Biochemist: A tryptophan sits in a loop beside the helices of this site, on a type III secretion system needle YscE family protein from an unclassified Paraburkholderia.

The target sequence is: MTNDKPSTVARLTDLLQALHRCQEVIQSGSLATDGAQKSSMLSRIDELAREAHSLWPQGTEDADPEFLEIMRVKQAIQNLVVNCRASLAS

The starting antibody Fv is: VH: EVQLVESGGGLIQPGGSLRLSCAASGLTFSKSFMSWVRQAPGKGLEWVSVIDYDGNTNYADSVKGRFTISRDNSKNTLYLQMNSLRAEDTAVYYCARGYLTPDSWGQGTLVTVSS VL: DIQMTQSPSSLSASVGDRVTITCQASQDIAFNLNWYQQKPGKAPKLLIYDADGLHTGVPSRFSGSGSGTDFTFTISSLQPEDIATYYCQQNFGGPYTFGQGTRLEIK

Predicted complex (target, then binder):
Amino acid sequence: MTNDKPSTVARLTDLLQALHRCQEVIQSGSLATDGAQKSSMLSRIDELAREAHSLWPQGTEDADPEFLEIMRVKQAIQNLVVNCRASLAS
Amino acid sequence: EVQLVESGGGLIQPGGSLRLSCAASGLTFSKSFMSWVRQAPGKGLEWVSVIDYDGNTNYADSVKGRFTISRDNSKNTLYLQMNSLRAEDTAVYYCARGYLTPDSWGQGTLVTVSS
Amino acid sequence: DIQMTQSPSSLSASVGDRVTITCQASQDIAFNLNWYQQKPGKAPKLLIYDADGLHTGVPSRFSGSGSGTDFTFTISSLQPEDIATYYCQQNFGGPYTFGQGTRLEIK
Repeated sequence: MTNDKPSTVARLTDLLQALHRCQEVIQSGSLATDGAQKSSMLSRIDELAREAHSLWPQGTEDADPEFLEIMRVKQAIQNLVVNCRASLAS
Repeated sequence: EVQLVESGGGLIQPGGSLRLSCAASGLTFSKSFMSWVRQAPGKGLEWVSVIDYDGNTNYADSVKGRFTISRDNSKNTLYLQMNSLRAEDTAVYYCARGYLTPDSWGQGTLVTVSS
Repeated sequence: DIQMTQSPSSLSASVGDRVTITCQASQDIAFNLNWYQQKPGKAPKLLIYDADGLHTGVPSRFSGSGSGTDFTFTISSLQPEDIATYYCQQNFGGPYTFGQGTRLEIK
């Protein structure tokens, strides 16, 4: 097996990190009452969510270590997307 | 081809116990998440319990403390021990492979809890 | 618990019709939605996973779309063998809940 391509886990982990950075900006209060900045942040979160979604593998829930890691990162990404959207709506 | 065959259903009085079995073939059972999902007559589907490949379990609140899911990897068999049965436990009980996305299902076994 | 509400509860359509069923979640569940088909007296069968993924062996006339709280299931050209009850299911947060079902009949 060659390892010259980024793994699905690595790509998803990068997206999770990008979402954490979005969360930090939201939690900082810097977007407070600026509707244009909130709308831009929502668009960024939706873009990250769609990109992560495109990386979901087809497959059976098995005890394959790579599959289990993908599922863990997938759930973390989806939780963070939902939390970020909720924070922006408040 | 994945095949899941449930057995052990029947008529039981409230407060009684039953043990359901699910014989599995066509999969690597020891590496699979396995679930029980039930359907009351004429009603929709309700998740009941899951066991992962390491034996960790989770339960719906409605059955927690009364039902126990277990597996025997040497027999490729999933079990559901049902104690303190209530009328509202009346349902067809399905064995399924998977937890987040049950993708193979058995034919179901009917449990009727009635006086 | 996350409630899943399907619309309509039942419908009748003719062979060849485009059929659309919707499912609404009580909170944002991202893409965490599956669709199942259950024919009378049979076990459920997975059709669509993660909102829009077609399960292996499922005919291409079936499709899904949506994210967040609003999801759509479509049969592009209804066939006689599609008589069934259809269920959505969220797998975002436990307990993983199902919609109440949509019964589809052929006219």

Structural biologist: That is W56. Target residues go unprefixed, H: and L: mark the heavy and light chains, and numbering runs sequentially along each chain. All structures and outcomes here are model predictions, not measurements. Each candidate is compared with the parent sequence, the best design so far.

Biochemist: What do L:F31->Y and L:G53->K do? The phenylalanine rests against A49 and H53 and hydrogen bonds to Q78 through backbone, while the glycine has no steady contact.

Structural biologist: Predicted affinity increases, and both changes carry forward. Tyrosine keeps the old contacts, while lysine lies against W56 and hydrogen bonds to the backbone of H53 and W56. That added reach may help, though neither change is tested alone.

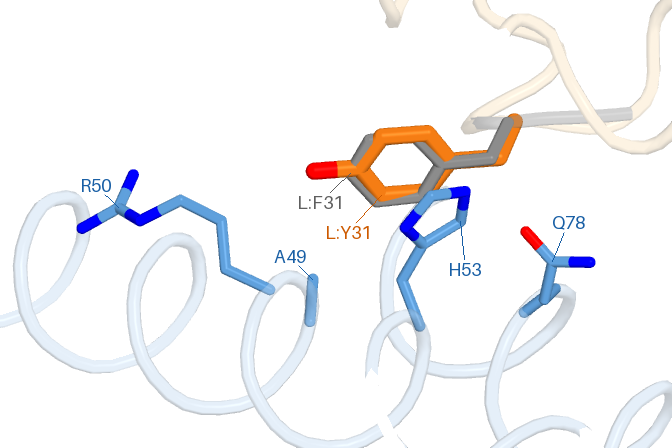
L:F31->Y beside A49, R50, H53 and Q78, with the old side chain gray, the new one orange and target residues blue. In every panel, a dashed line is a polar contact in that particular model; the discussion ignores those that don't recur across predictions.

Biochemist: And L:D28->N with L:N32->S? The aspartate touches V82 and forms a salt bridge with R85, and the asparagine hydrogen bonds to Q78.

Structural biologist: This candidate is predicted to bind more weakly, so the parent sequence stays. Serine keeps the Q78 bond, and L:N28 still touches V82, but being neutral it loses the salt bridge, the likelier cost.

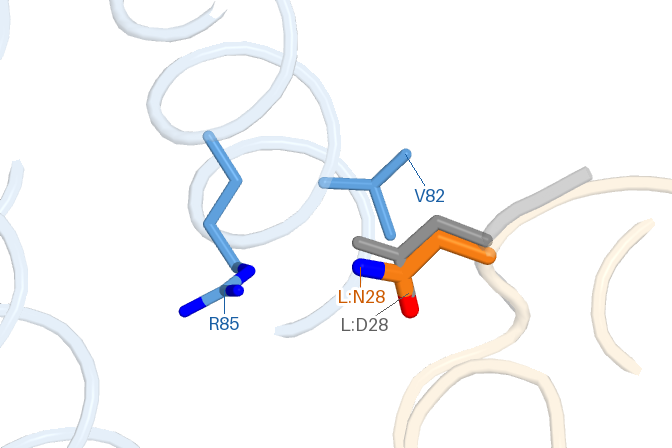
L:D28->N beside V82 and R85.

Biochemist: What about L:Y31->T, at the ring lying against A49 and H53?

Structural biologist: Predicted affinity decreases sharply, and no reliable binding geometry emerges. Threonine is probably too short to cover that helical surface.

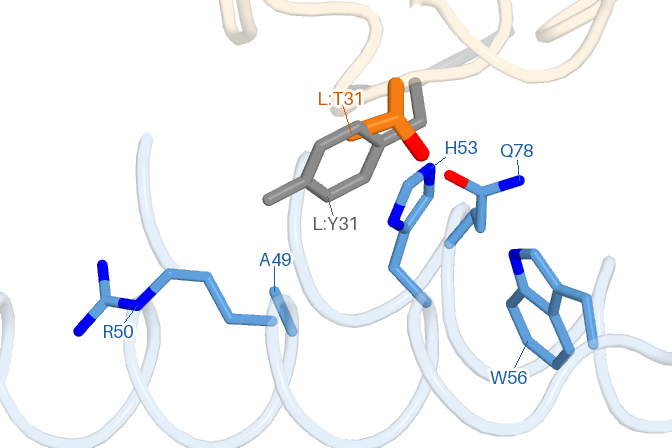
L:Y31->T overlaid on the parent pose, near A49, H53 and Q78.

Biochemist: H:Y99->P replaces a CDR-H3 residue with no steady target contact in the parent sequence. What follows?

Structural biologist: The predicted effect is positive, and proline is kept. It makes no steady contact either, but H:T101 shifts from T60 to F67, and H:K31 from A63 to L68. Proline may restrain the loop in a useful shape.

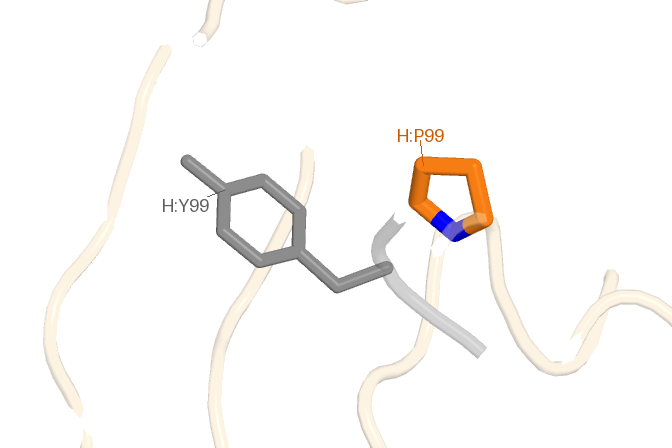
Close-up of H:Y99->P, with the old binder overlaid on the new pose.

Biochemist: How about H:R97->E, L:D28->S and L:F92->W? The old residues pair with E61, pair with R85, and lie against N79 and V82, respectively.

Structural biologist: The predicted effect is strongly negative, with no trustworthy pose. Both salt-bridging charges are gone, and glutamate could repel E61, though the bulkier tryptophan may share the blame.

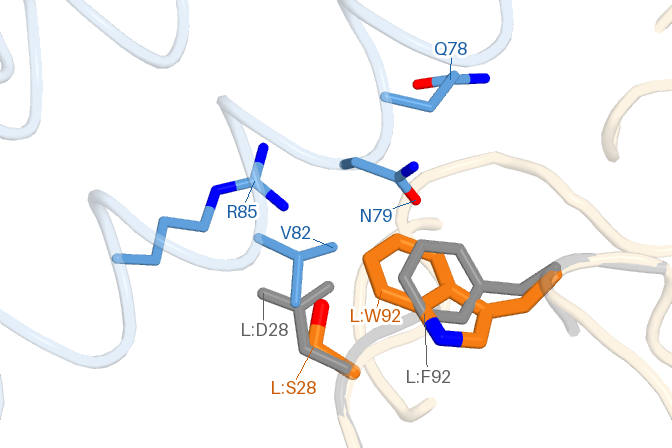
L:F92->W and L:D28->S overlaid on the parent pose, near Q78, N79, V82 and R85.

Biochemist: And L:G94->I, where the CDR-L3 glycine has no lasting contact?

Structural biologist: Predicted affinity is essentially unchanged, so glycine stays. Isoleucine finds no partner either, so its hydrophobic bulk seems to go unused.

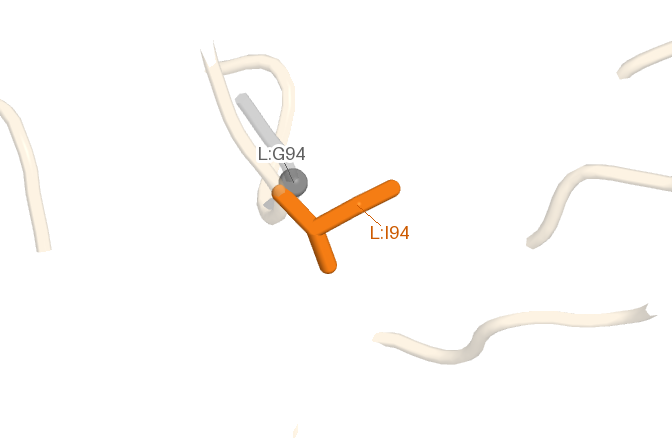
Close-up of L:G94->I.

Biochemist: What happens with L:A30->R and L:Y31->K? The alanine touches Q78, and the tyrosine A49 and H53.

Structural biologist: The candidate is predicted to bind far more weakly, and its placement is uncertain. Losing the ring could suffice, but added positive charge near R85 may also hurt.

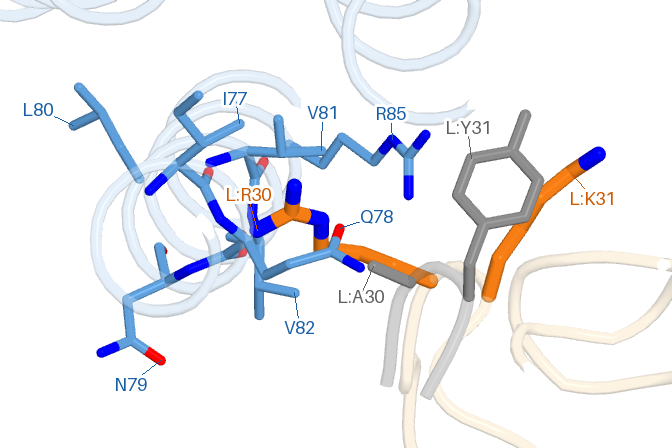
L:Y31->K and L:A30->R overlaid on the parent pose, near Q78, V82 and R85.

Biochemist: H:D54->K reverses a charge that pairs with R72. How does it fare?

Structural biologist: Predicted affinity holds about level, and the parent sequence stands. Lysine makes no steady contact, so this salt bridge appears dispensable.

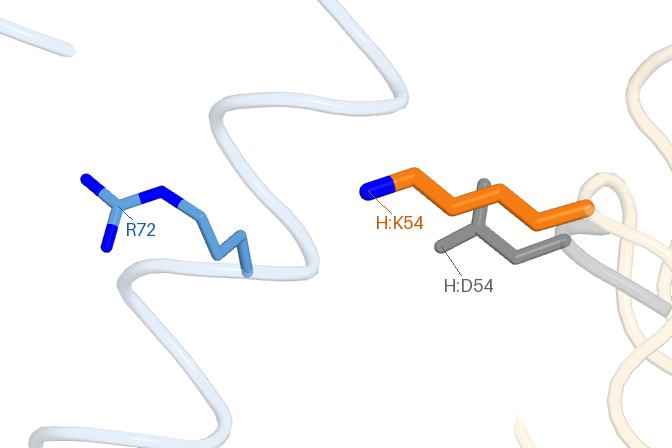
H:D54->K beside R72.

Biochemist: And H:T28->K? Threonine hydrogen bonds to D62 through both backbone and side chain.

Structural biologist: The predicted effect is neutral, so it is not adopted. Lysine keeps the backbone bond and leans on D62 without a salt bridge, perhaps an even trade.

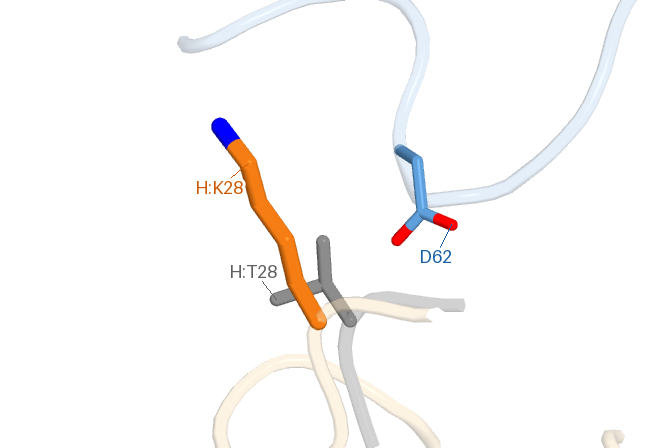
H:T28->K beside D62.

Biochemist: What about H:N58->E, H:P102->L and L:N32->S? Neither heavy-chain residue has a steady contact, and L:N32 now only grazes Q78.

Structural biologist: This candidate is predicted to bind about as tightly as the parent sequence, which stays. Serine hydrogen bonds to Q78, while the other two remain unengaged. Contacts with F67 and L68 are lost, possibly offsetting any gain.

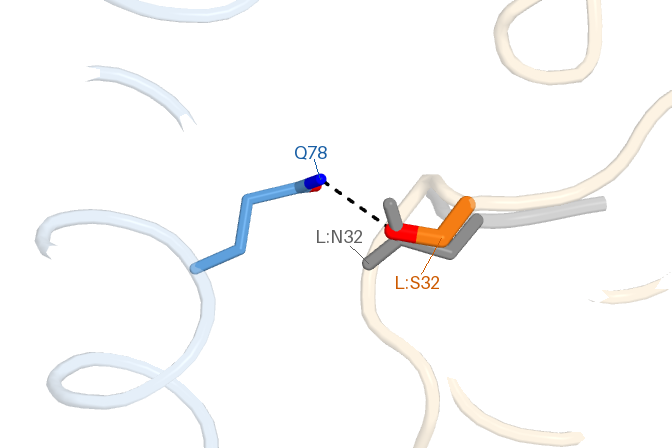
L:N32->S beside Q78.

Biochemist: Consider H:Y53->P, L:Y31->E and L:H55->Q. The first tyrosine touches L68, the second A49 and H53, and the histidine nothing consistently.

Structural biologist: Predicted affinity decreases greatly, and the antibody shifts on the target. Proline still meets L68 and glutamine has no partner. Glutamate touches H53 but misses A49, and L:D50 leaves W56. The missing ring at L:31 is again a suspect, though not isolated here.

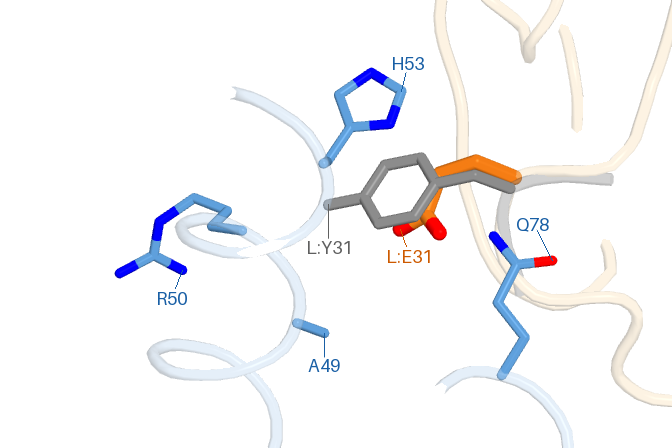
L:Y31->E beside A49, R50, H53 and Q78.

Biochemist: And H:T101->S, L:Y31->E and L:N32->D? The threonine rests on F67, the tyrosine on A49 and H53, and the asparagine brushes Q78.

Structural biologist: The predicted effect is heavily negative, and the complex has no dependable arrangement. Two adjacent acids are probably a poor substitute for an aromatic face and an amide, and serine also lacks threonine's methyl group.

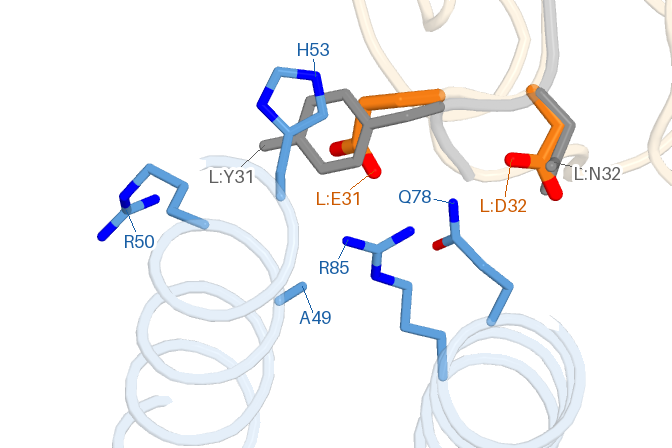
L:Y31->E and L:N32->D overlaid on the parent pose, near A49, H53 and Q78.

Biochemist: What of H:S32->H, H:L100->Y and L:D52->S? The serine skims E61, the leucine touches M71, and the aspartate lies against H53 and hydrogen bonds to it.

Structural biologist: Together they are predicted to bind more weakly. Histidine bonds to D62 and touches F67, and tyrosine reaches Q75, but L:S52 scarcely meets H53. Losing that bond or the M71 contact may outweigh the gains.

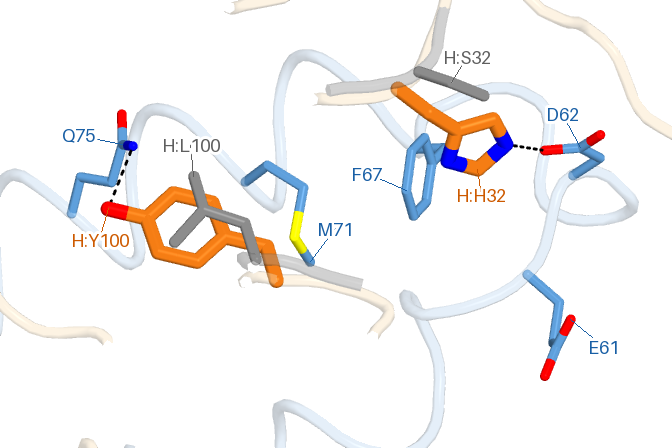
H:S32->H and H:L100->Y among E61, D62, F67, M71 and Q75.

Biochemist: How about H:G26->W, H:D54->E and L:Y49->W? The glycine hardly reaches D62, the aspartate pairs with R72, and the framework tyrosine rests on Q58.

Structural biologist: Predicted affinity hardly moves, and none is kept. L:W49 spreads across W56, P57 and Q58, while the other two make no steady contact. Broader coverage of this loop brings no evident net gain.

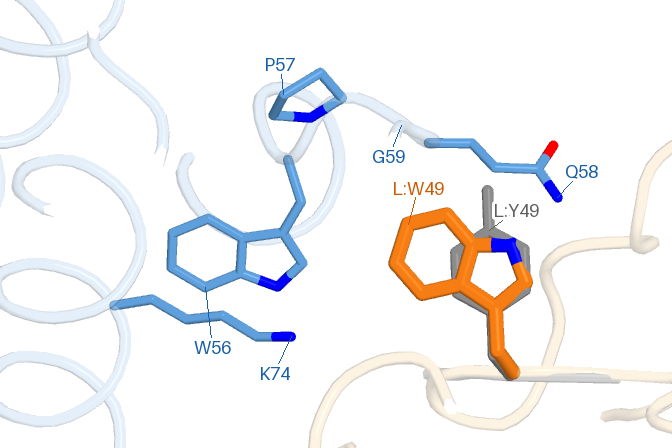
L:Y49->W beside W56, P57 and Q58.

Biochemist: And L:D28->T alone, at the aspartate touching V82 and paired with R85?

Structural biologist: Predicted affinity decreases steeply. Threonine keeps V82 but loses the salt bridge, and L:Y31 slips off A49. Together with the asparagine and serine candidates, this suggests the negative charge matters here.

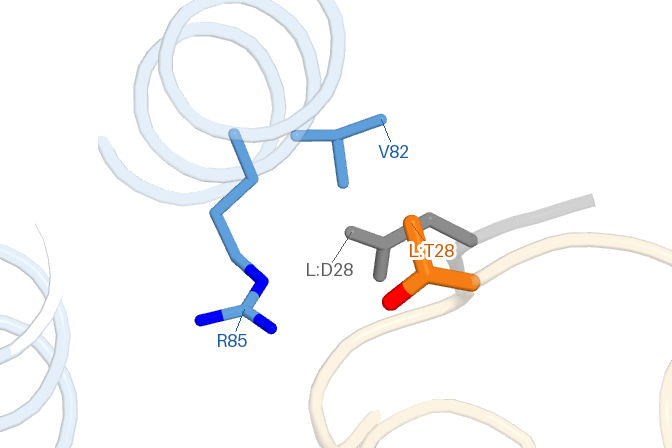
L:D28->T beside V82 and R85.

Biochemist: What do H:L100->K, L:N32->S and L:H55->Q do? The leucine touches M71, the asparagine grazes Q78, and the histidine has no steady partner.

Structural biologist: The candidate is predicted to bind more tightly, and all three carry forward. H:K100 makes a backbone hydrogen bond to E61, L:S32 bonds to Q78, and L:Q55 bonds to Q58. H:K31 also returns to A63. Positive charge may suit the acidic loop, although no lysine salt bridge appears. Both light-chain changes occur in earlier candidates without a net gain, so credit belongs to the combination.

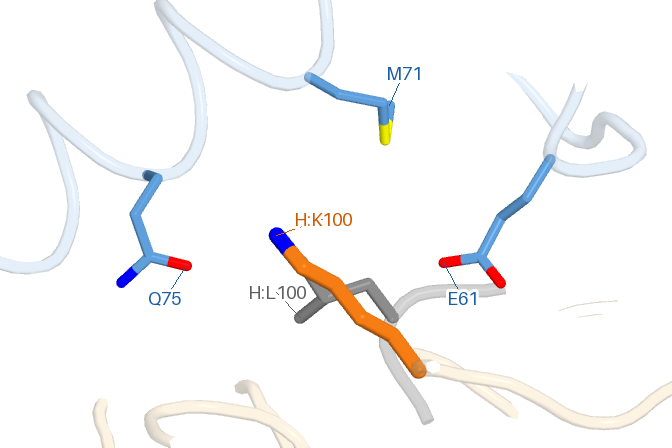
H:L100->K near E61, M71 and Q75.

Biochemist: Which design comes out best overall?

Structural biologist: That one, with a confidently modelled interface and much higher predicted affinity than the start. It carries L:F31->Y, L:G53->K, H:Y99->P, H:L100->K, L:N32->S and L:H55->Q.

Its sequence is: VH: EVQLVESGGGLIQPGGSLRLSCAASGLTFSKSFMSWVRQAPGKGLEWVSVIDYDGNTNYADSVKGRFTISRDNSKNTLYLQMNSLRAEDTAVYYCARGPKTPDSWGQGTLVTVSS VL: DIQMTQSPSSLSASVGDRVTITCQASQDIAYSLNWYQQKPGKAPKLLIYDADKLQTGVPSRFSGSGSGTDFTFTISSLQPEDIATYYCQQNFGGPYTFGQGTRLEIK

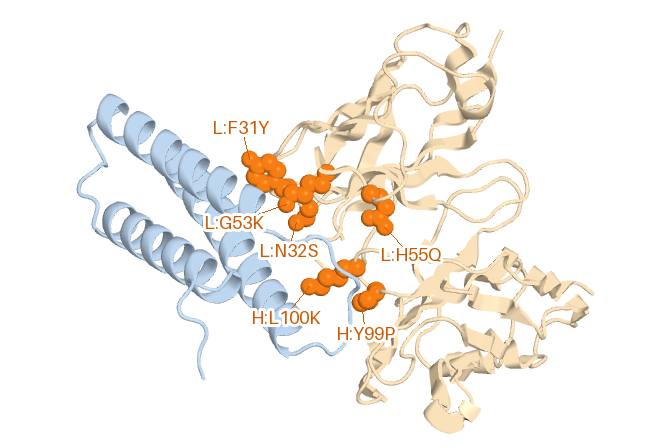
The final complex, with the target pale blue, the binder pale orange and side chains that differ from the start as orange spheres.

Biochemist: So what does this target want from a binder?

Structural biologist: The predictions most clearly favor an aromatic ring at L:31 against A49 and H53, and aspartate at L:28 opposite R85. Around W56, the favored design has L:D50 paired with K74, L:D52 bonded to H53, and L:K53 reaching the target backbone. Polar L:S32 and L:Q55 meet Q78 and Q58, while L:F92 covers Q78, N79 and V82.

On the heavy chain, the predictions favor proline at H:99, alongside backbone bonds from H:K100 and H:T101 to E61, with the rings of H:F33 and H:Y53 against L68. They show little reward for extra bulk at L:94 or the R72 salt bridge. Above all, they argue against small or charged residues at L:31 and against neutralizing L:D28.